# Side-chain substitutions in a nanobody designed against RNA 2',3'-cyclic phosphodiesterase

The target is an RNA 2',3'-cyclic phosphodiesterase from Chloroflexota.

Target sequence: MNLRLFIAVELPEEWLAALARVQEALRVAGLDALRWTRPEGIHLTLKFLGEVPEERLAEVVQAMTRAAARARPFTLRLGQLGAFGGPQRPRVLWAGVEGELEALTRLWRALEAEVRPLGFPPERDTLAPHLTLARVPEPAQREVAGRLANVLPRVALPELPPLDVAAIALMRSLLSPGGARYQRLAVAPLARNSS

Starting nanobody, numbered sequentially along the chain: EVQLVESGGGLVQPGGSLRLSCVGSGRDIGYYPMGWYRQAPGQEPEFLARIYIDGRTEYADSVKGRFTISRDLAKSTVYLQMDYLKPEDTAVYYCNAPIPGEPDAAWGQGTQVTVSS

Here is the predicted structure of the unmutated complex.
């Protein structure tokens, strides 16, 4: 049996609740034809692994754990809203992250180094960190493109405490027409400060 | 992005057969591990079958031996042949294409299959 796997930073409940309110504000402001990410499933993806045989799960967990052990905890802040796909054909609507981005990049590179020998080569040279809020169905892209420049600046971003990144998680994606559901399979803490 | 449209659903008696089609456009479906799922009212979506890029197939135990996934790459179409249908097979049937590099998938609108006695 193959599992659809990815590795991510999970968000605390206060962040998830605030991002759900951002999604609702975007919907009310005129972006109502989107496929919205389930609020409880919003996350910061570090590595998508794809379809992985279940018997390989333990080696993936060990690689993730070794990568996490080479990084120290750091903090991020909620950044601005944006979209991928360009101004004419938006495909993904997201919230950005700011803060200790060099630490995030180092964690990502450590993870890439550990999973590469397992047959998961890097698909890109840099991390583009983001929190996916919605996907734009192709029939709606033209209408959404006409509204984004007006809507995005009008949605106020919530004030949030810093996001403490102290662990990464191996996640299983359970595909659903109403939006993917995610199951946490394993958690790998980052290295503690030495004592 | 690949766009998917299912067809071929309908009403069938127990023991009957149907063939569902899933036509892809926008991108070549041959580059995706295509899947079939179903969802009955009030239930979670159920994985049924997948055809991988190399042509290997995978089936859920609940449908193995009764359902067959296949594809015609020239027509950009994936099929689900359903034999020996039971009332429990009544559901909306969806095809999907996992989005490369992301945990989600592209989906069609679904096609209704009703098996009534």
């Amino acid at each position: 049996m193959n599992l659809r796997l990815f590795i991510a930073v999970e968000l605390p409940e206060e962040w998830l609740a605030a991002l759900a309110r951002v999604q609702e504000a975007l919907r009310v402001a005129g972006l109502d034809a989107l496929r919205w990410t389930r609020p409880e499933g919003i996350h910061l993806t570090l590595k998508f692994l794809g379809e992985v045989p279940e018997e390989r799960l333990a080696e993936v967990v060990q690689a993730m754990t070794r990568a996490a052990a080479r990084a120290r905890p750091f903090t991020l802040r909620l950044g601005q809203l944006g979209a991928f796909g360009g101004p004419q054909r938006p495909r993904v609507l997201w919230a950005g992250v700011e803060g200790e981005l060099e630490a995030l990049t180092r964690l990502w590179r450590a993870l890439e180094a550990e999973v590469r020998p397992l047959g998961f080569p890097p698909e890109r040279d840099t991390l583009a960190p983001h929190l996916t809020l919605a996907r734009v169905p192709e029939p709606a892209q033209r209408e959404v493109a006409g509204r984004l420049a007006n809507v995005l600046p009008r949605v106020a971003l919530p004030e949030l405490p810093p996001l403490d990144v102290a662990a990464i998680a191996l996640m299983r994606s359970l595909l659903s027409p109403g939006g993917a559901r995610y199951q946490r399979l394993a958690v790998a803490p980052l290295a503690r400060n030495s004592s | 992005e690949v766009q998917l449209v299912e067809s071929g659903g309908g009403l069938v008696q127990p023991g009957g057969s149907l063939r569902l089609s899933c036509v892809g456009s926008g991108r070549d479906i041959g580059y995706y591990p295509m899947g079939w799922y179903r969802q009955a009212p009030g239930q979670e979506p159920e994985f049924l079958a997948r055809i991988y890029i190399d042509g290997r197939t995978e089936y859920a135990d609940s449908v193995k031996g009764r359902f067959t996934i296949s594809r015609d790459l020239a027509k950009s179409t994936v099929y689900l042949q359903m034999d020996y249908l039971k009332p429990e097979d009544t559901a909306v049937y969806y095809c999907n294409a996992p989005i490369p590099g992301e945990p989600d998938a592209a989906w069609g609108q679904g096609t209704q299959v009703t098996v009534s006695s």

All structures here, and all judgments of whether binding rises, falls or holds steady, come from computation rather than measurement.

## 1. Glu102Tyr

Binder Glu102, in the CDR3 loop, lies against target Arg135 and forms a salt bridge with it, while its backbone hydrogen-bonds to target Arg4. Here is what Glu102Tyr does to the binder: it raises predicted affinity. This variant becomes the template, the design on which further substitutions are made.

Tyr102 keeps the backbone bond and packs against target Val92. Binder Glu1 now pairs with Arg135 and binder Glu58 bonds to the backbone of target Asn2, although binder Pro103 loses its backbone bond to Arg4. The ring probably adds useful nonpolar contact, while other acidic residues look after Arg135.

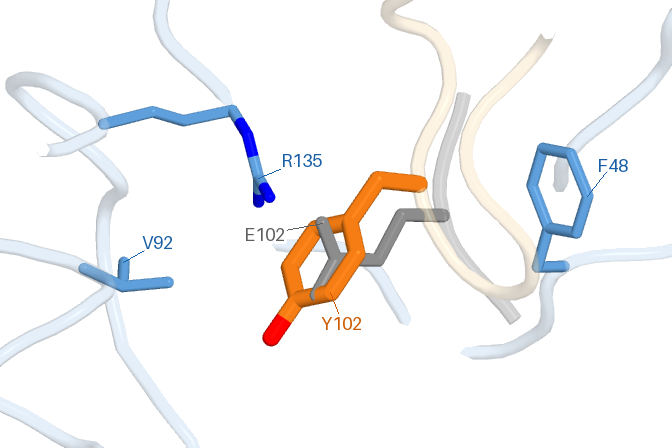
Glu102Tyr near target Phe48, Val92 and Arg135, with the old side chain in gray, the new one in orange and target residues in blue. Only one of the repeated predictions is pictured each time, with dashes for its possible hydrogen bonds; the text goes by what most predictions agree on, which may be fewer bonds.

## 2. Ile99Leu

Binder Ile99, also in CDR3, rests on target Arg135 and bonds to target Arg4 through its backbone. Probably, Ile99Leu leaves the binder holding the target about as tightly as before, and the template stays as it is.

Leucine reproduces both contacts. These side chains match in size and nonpolar character, so moving the branch point seems to matter little.

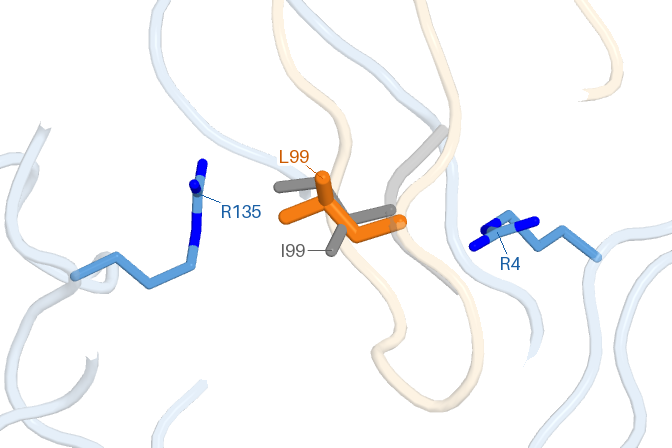
Ile99Leu beside target Arg4 and Arg135.

## 3. Pro103Trp

In the template's CDR3, Pro103 packs against target Phe6 and Tyr182, and its backbone bonds to target Ser173. With Pro103Trp, the binder is likely on par with the template, so proline stays.

Tryptophan keeps those contacts, reaches target Thr37, His43 and Thr132, and hydrogen-bonds to His43. Binder Tyr102 trades target Val92 for Thr132 and Arg135, among other shifts. The added contacts may only offset the cost of rearranging the loop: touching more of the target need not improve a design.

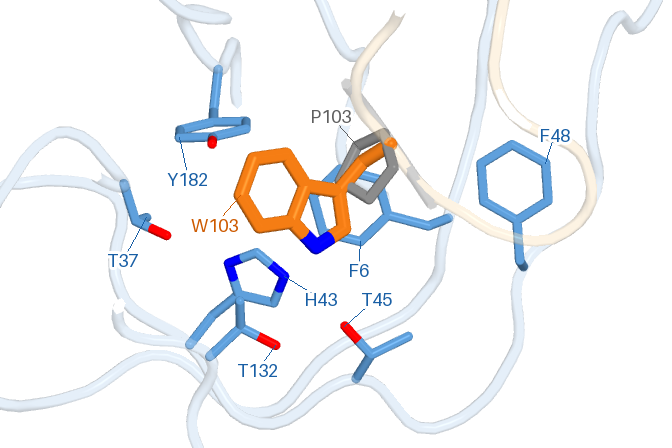
Pro103Trp among target Phe6, Thr37, His43, Thr45, Phe48, Thr132 and Tyr182.

## 4. Tyr102Gly

Binder Tyr102 sets its ring against target Val92 and its backbone against target Arg4. Assessed computationally, Tyr102Gly falls far short of the template and is dropped.

No reliable binding arrangement emerges, so there are no new contacts to inspect. Glycine offers neither tyrosine's ring nor glutamate's charge, and it loosens the backbone, which may destabilize the loop's bound shape.

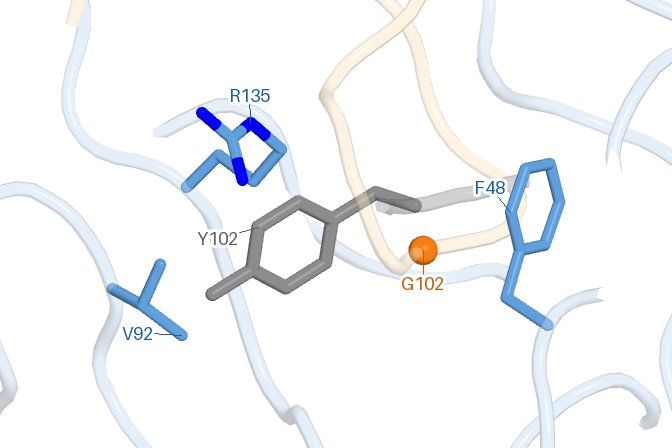
Tyr102Gly with target Phe48, Val92 and Arg135.

## 5. Asn96Met

Binder Asn96, at the base of CDR3, only grazes target Leu175. Asn96Met sharply lowers predicted affinity and is not kept.

The complex can no longer be modelled with confidence, and so faint an original contact does not explain why. Asparagine may support the loop from within the binder, a job that a longer, nonpolar methionine could do poorly.

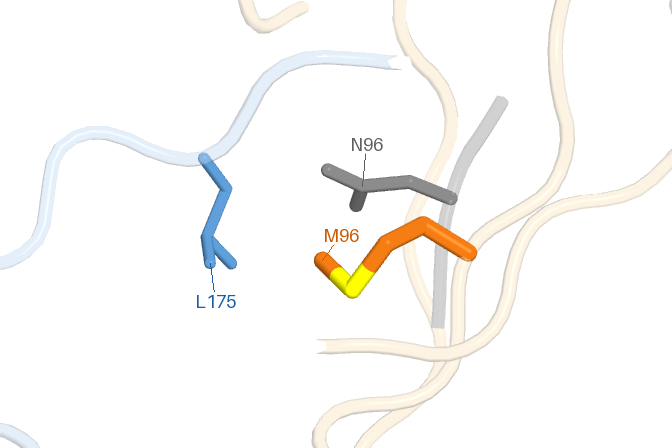
Asn96Met next to target Leu175.

## 6. Pro103Leu

Binder Pro103 again starts out against target Phe6 and Tyr182, with a backbone bond to target Ser173. Pro103Leu probably leaves the binder gripping the target far less tightly, and the template is unchanged.

The prediction finds no dependable fit. Bulk alone is an unlikely cause, since the larger tryptophan is tolerated. Leucine may give up proline's backbone restraint without supplying tryptophan's flat ring and hydrogen bond in return.

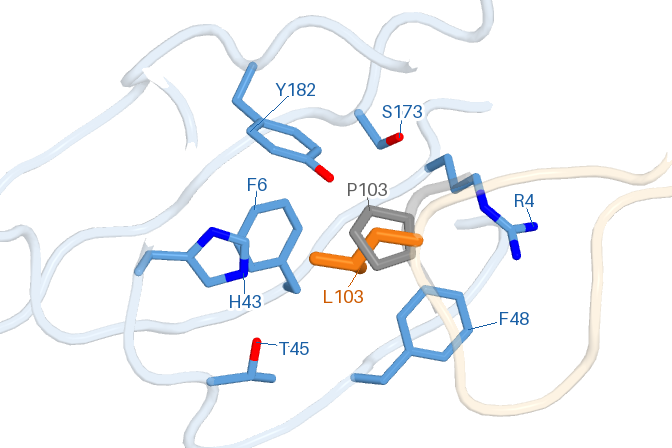
Pro103Leu among target Arg4, Phe6, His43, Thr45, Phe48, Ser173 and Tyr182.

## 7. Pro98Glu

Binder Pro98, early in CDR3, packs against target Arg4. Pro98Glu likely makes a better binder than the template. The new template carries Glu102Tyr + Pro98Glu.

Glu98 keeps the packing and adds a salt bridge to Arg4, the most plausible source of the gain. It also sits near the like charge of target Glu51, a possible cost that binder Arg50 may soften by moving against Glu51. Binder Pro103 regains its backbone bond to Arg4, while binder Ile99 and Glu58 lose their bonds to target Arg4 and Asn2, respectively.

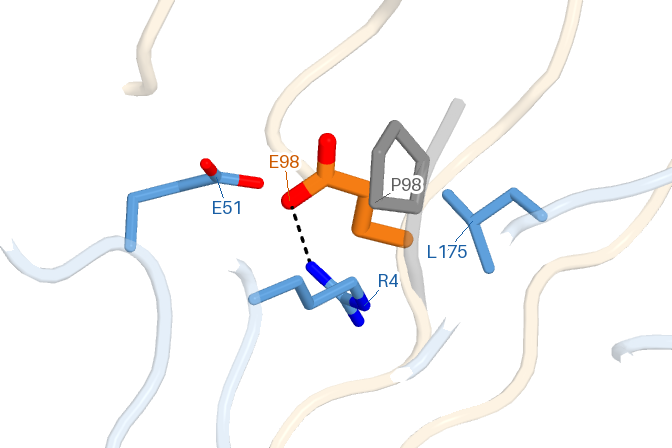
Pro98Glu with target Arg4, Glu51 and Leu175.

## 8. Gly101Ile

Binder Gly101, in the middle of CDR3, makes only glancing contact with target Phe48 and Glu123. In the computed assessment, Gly101Ile underperforms the template by a wide margin, so glycine stays.

Isoleucine merely brushes the same residues and target Arg124, and binder Pro103 loses its backbone bond to target Arg4. Glycine allows backbone angles that a branched residue resists, so the substitution may strain the loop while earning almost no packing.

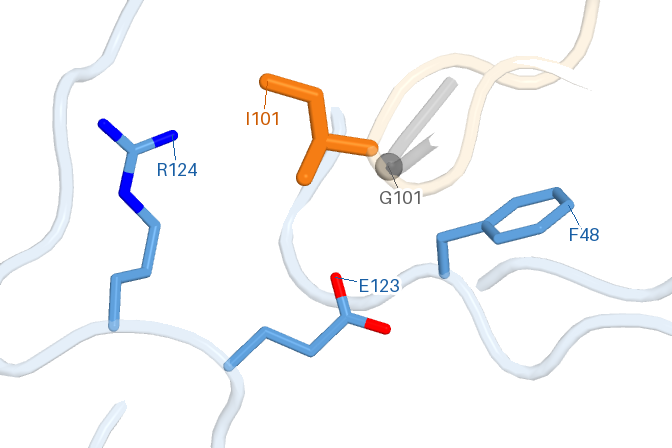
Gly101Ile near target Phe48, Glu123 and Arg124.

## 9. Pro103Val

In the current template, Pro103 packs against target Phe6, Phe48 and Tyr182 and makes backbone bonds to target Arg4 and Ser173. Here is the predicted effect of Pro103Val: affinity falls. The substitution is set aside.

Valine keeps the aromatic neighbours and the Ser173 bond, but the Arg4 bond goes, as does a hydrogen bond from binder Asp104 to Tyr182. Although close to proline in size, valine probably holds the backbone in a less suitable shape.

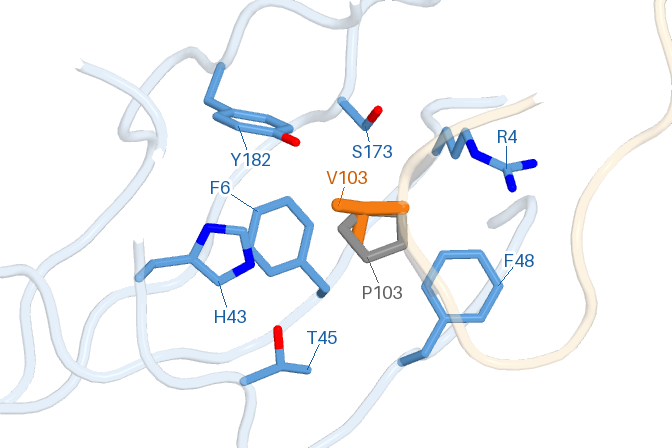
Pro103Val surrounded by target Arg4, Phe6, His43, Thr45, Phe48, Ser173 and Tyr182.

## 10. Pro103Met

Methionine now replaces binder Pro103, which lies against the same aromatic cluster and bonds to target Arg4 and Ser173. Pro103Met is expected to bind much less tightly than the template and is not carried forward.

Met103 retains the aromatic packing and reaches target Thr45, but loses the Arg4 bond. Binder Tyr102 gains contact with target Arg135, while binder Asp104 parts from target Tyr182 and binder Glu1 loses a salt bridge to target Arg35. A flexible chain apparently fills the space without organizing the loop as proline does.

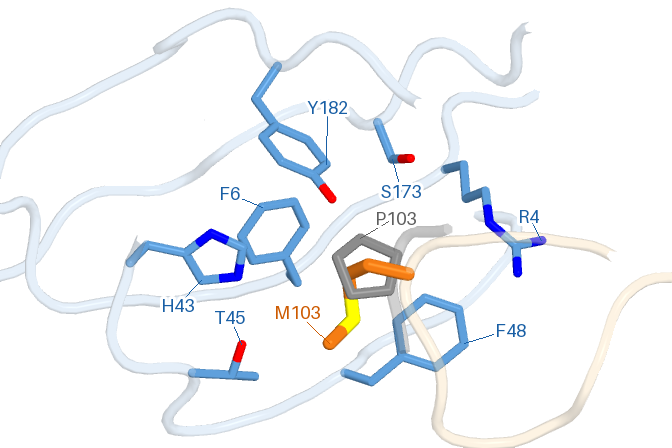
Pro103Met with target Arg4, Phe6, His43, Thr45, Phe48, Ser173 and Tyr182.

## 11. Ala105Thr

Binder Ala105, late in CDR3, packs against target Leu175 and bonds through its backbone to target Arg135. Ala105Thr likely gives a far poorer binder, and the template stands.

The variant has no convincing modelled position on the target. Alanine's methyl group may occupy a snug, nonpolar space that suits neither threonine's extra bulk nor its hydroxyl.

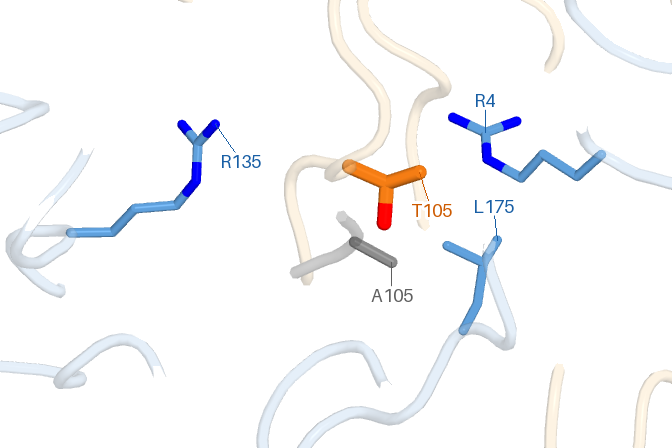
Ala105Thr beside target Arg4, Arg135 and Leu175.

## 12. Asp104Trp

Binder Asp104, in CDR3, packs and forms a salt bridge with target Arg135, and hydrogen-bonds to target Tyr182. By prediction, Asp104Trp underperforms the template, so aspartate remains.

Tryptophan lies against target Thr132 and Arg135 and gains a backbone bond to target Arg4, but the salt bridge and the Tyr182 bond disappear. Binder Pro103 loses its own Arg4 bond, and binder Glu1 picks up contact with target Arg91 while giving up salt bridges to Arg35 and Arg135. The new packing seems a poor exchange for charge pairing on this arginine-rich surface.

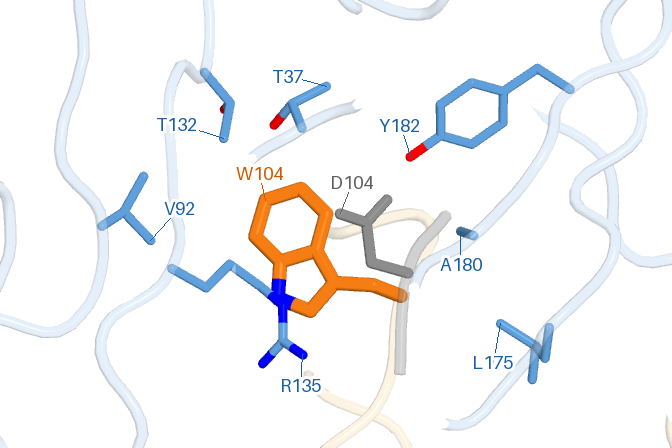
Asp104Trp among target Thr37, Val92, Thr132, Arg135, Leu175, Ala180 and Tyr182.

## 13. Ala105Asp

Binder Ala105 touches target Leu175, with its backbone bonded to target Arg135. Ala105Asp causes a large drop in predicted affinity and is discarded.

As with threonine, no trustworthy complex is obtained. Both replacements are larger and more polar than alanine, so either crowding or an unwelcome polar group against Leu175 could be responsible. A nearby arginine does not guarantee that an acid will help.

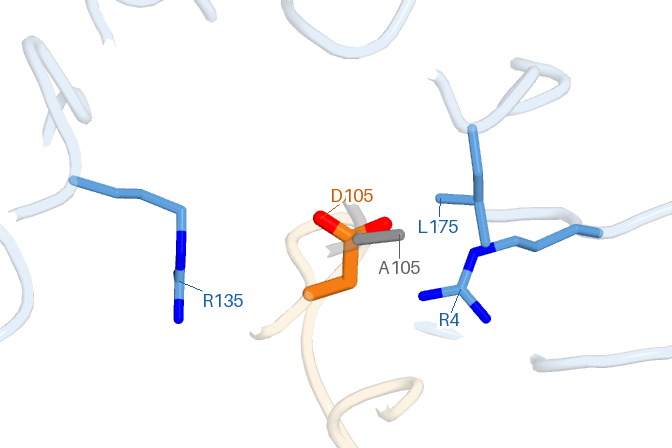
Ala105Asp near target Arg4, Arg135 and Leu175.

## 14. Ile99Tyr

In the current template, binder Ile99 has only light contact with target Arg4 and Arg135. Probably, Ile99Tyr leaves the binder holding the target much more tightly. It joins Glu102Tyr + Pro98Glu in the template.

Tyr99 packs against Arg135 and hydrogen-bonds to target Arg35. The gain comes even though binder Glu1 loses its salt bridge to Arg35 and binder Asp104 its bond to target Tyr182. An aromatic ring with a polar tip likely suits these arginines in a way that isoleucine and leucine cannot.

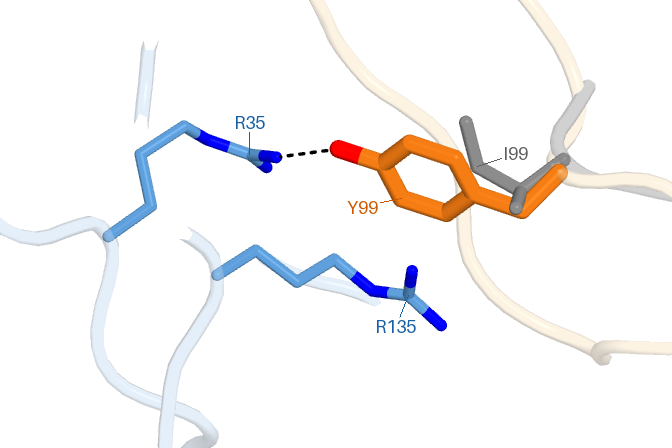
Ile99Tyr with target Arg35 and Arg135.

## 15. Pro103Ile

Binder Pro103 still sits against target Phe6, Phe48 and Tyr182, with backbone bonds to target Arg4 and Ser173. Pro103Ile likely yields a much poorer binder than the template, which keeps its proline.

How this variant would sit on the target is left uncertain. Together with leucine, valine and methionine, it suggests that nonpolar character alone cannot substitute for proline's ring.

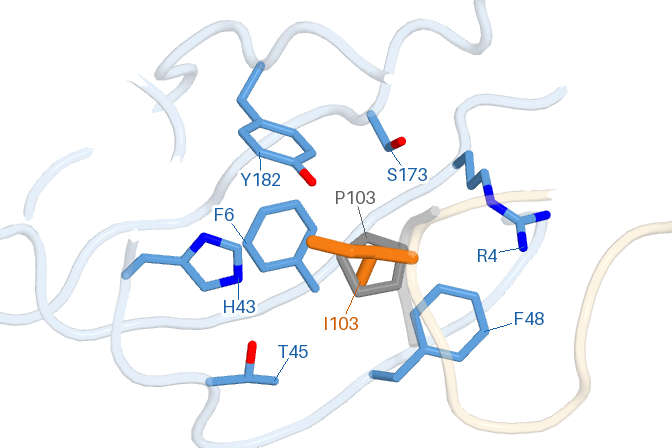
Pro103Ile amid target Arg4, Phe6, His43, Thr45, Phe48, Ser173 and Tyr182.

## The best design and what the target wants

The best design is variant 14, carrying Pro98Glu + Ile99Tyr + Glu102Tyr. It is predicted to bind far better than the starting nanobody, and its interface is modelled with confidence.

Final sequence: EVQLVESGGGLVQPGGSLRLSCVGSGRDIGYYPMGWYRQAPGQEPEFLARIYIDGRTEYADSVKGRFTISRDLAKSTVYLQMDYLKPEDTAVYYCNAEYPGYPDAAWGQGTQVTVSS

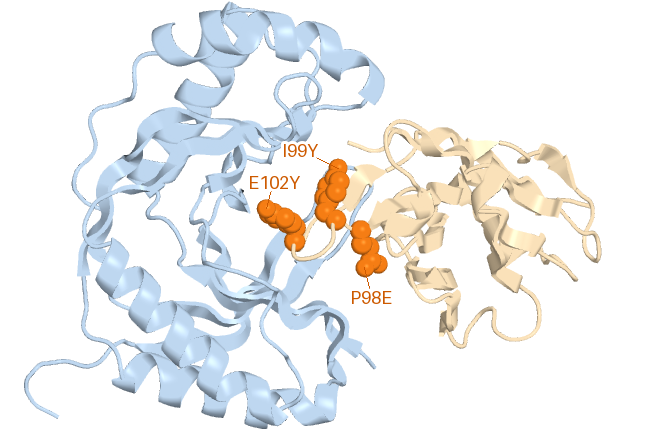
The whole final complex, with the target in pale blue, the binder in pale orange and the side chains that differ from the start as orange spheres.

The predictions favor a CDR3 that meets the target's arginines with well-placed acids and aromatic rings. On the binder, that means glutamate at 98 for target Arg4, aspartate at 104 for target Arg135, and tyrosine at 99 for target Arg35 and Arg135. Tyrosine is also preferred at 102, where in the final model it packs against target His130 and keeps its backbone bond to Arg4.

They also favor preserving the residues that appear to shape the loop: Asn96, Gly101, a small nonpolar Ala105, and Pro103 against target Phe6, Phe48 and Tyr182. Tryptophan is the only tested replacement at 103 that holds level, and only an earlier template was used to try it. In the binder's framework, Tyr37, Pro45, Tyr94 and Trp107 cover the target loop from Leu175 to Pro177, while Glu44 and Glu1 pair with target Arg181 and Arg135. These positions were not varied, so their importance is inferred from contacts alone.

The predictions argue against open-chain nonpolar residues at 103, larger polar ones at 105, methionine at 96, isoleucine at 101, glycine at 102, and trading the charge at 104 for bulk.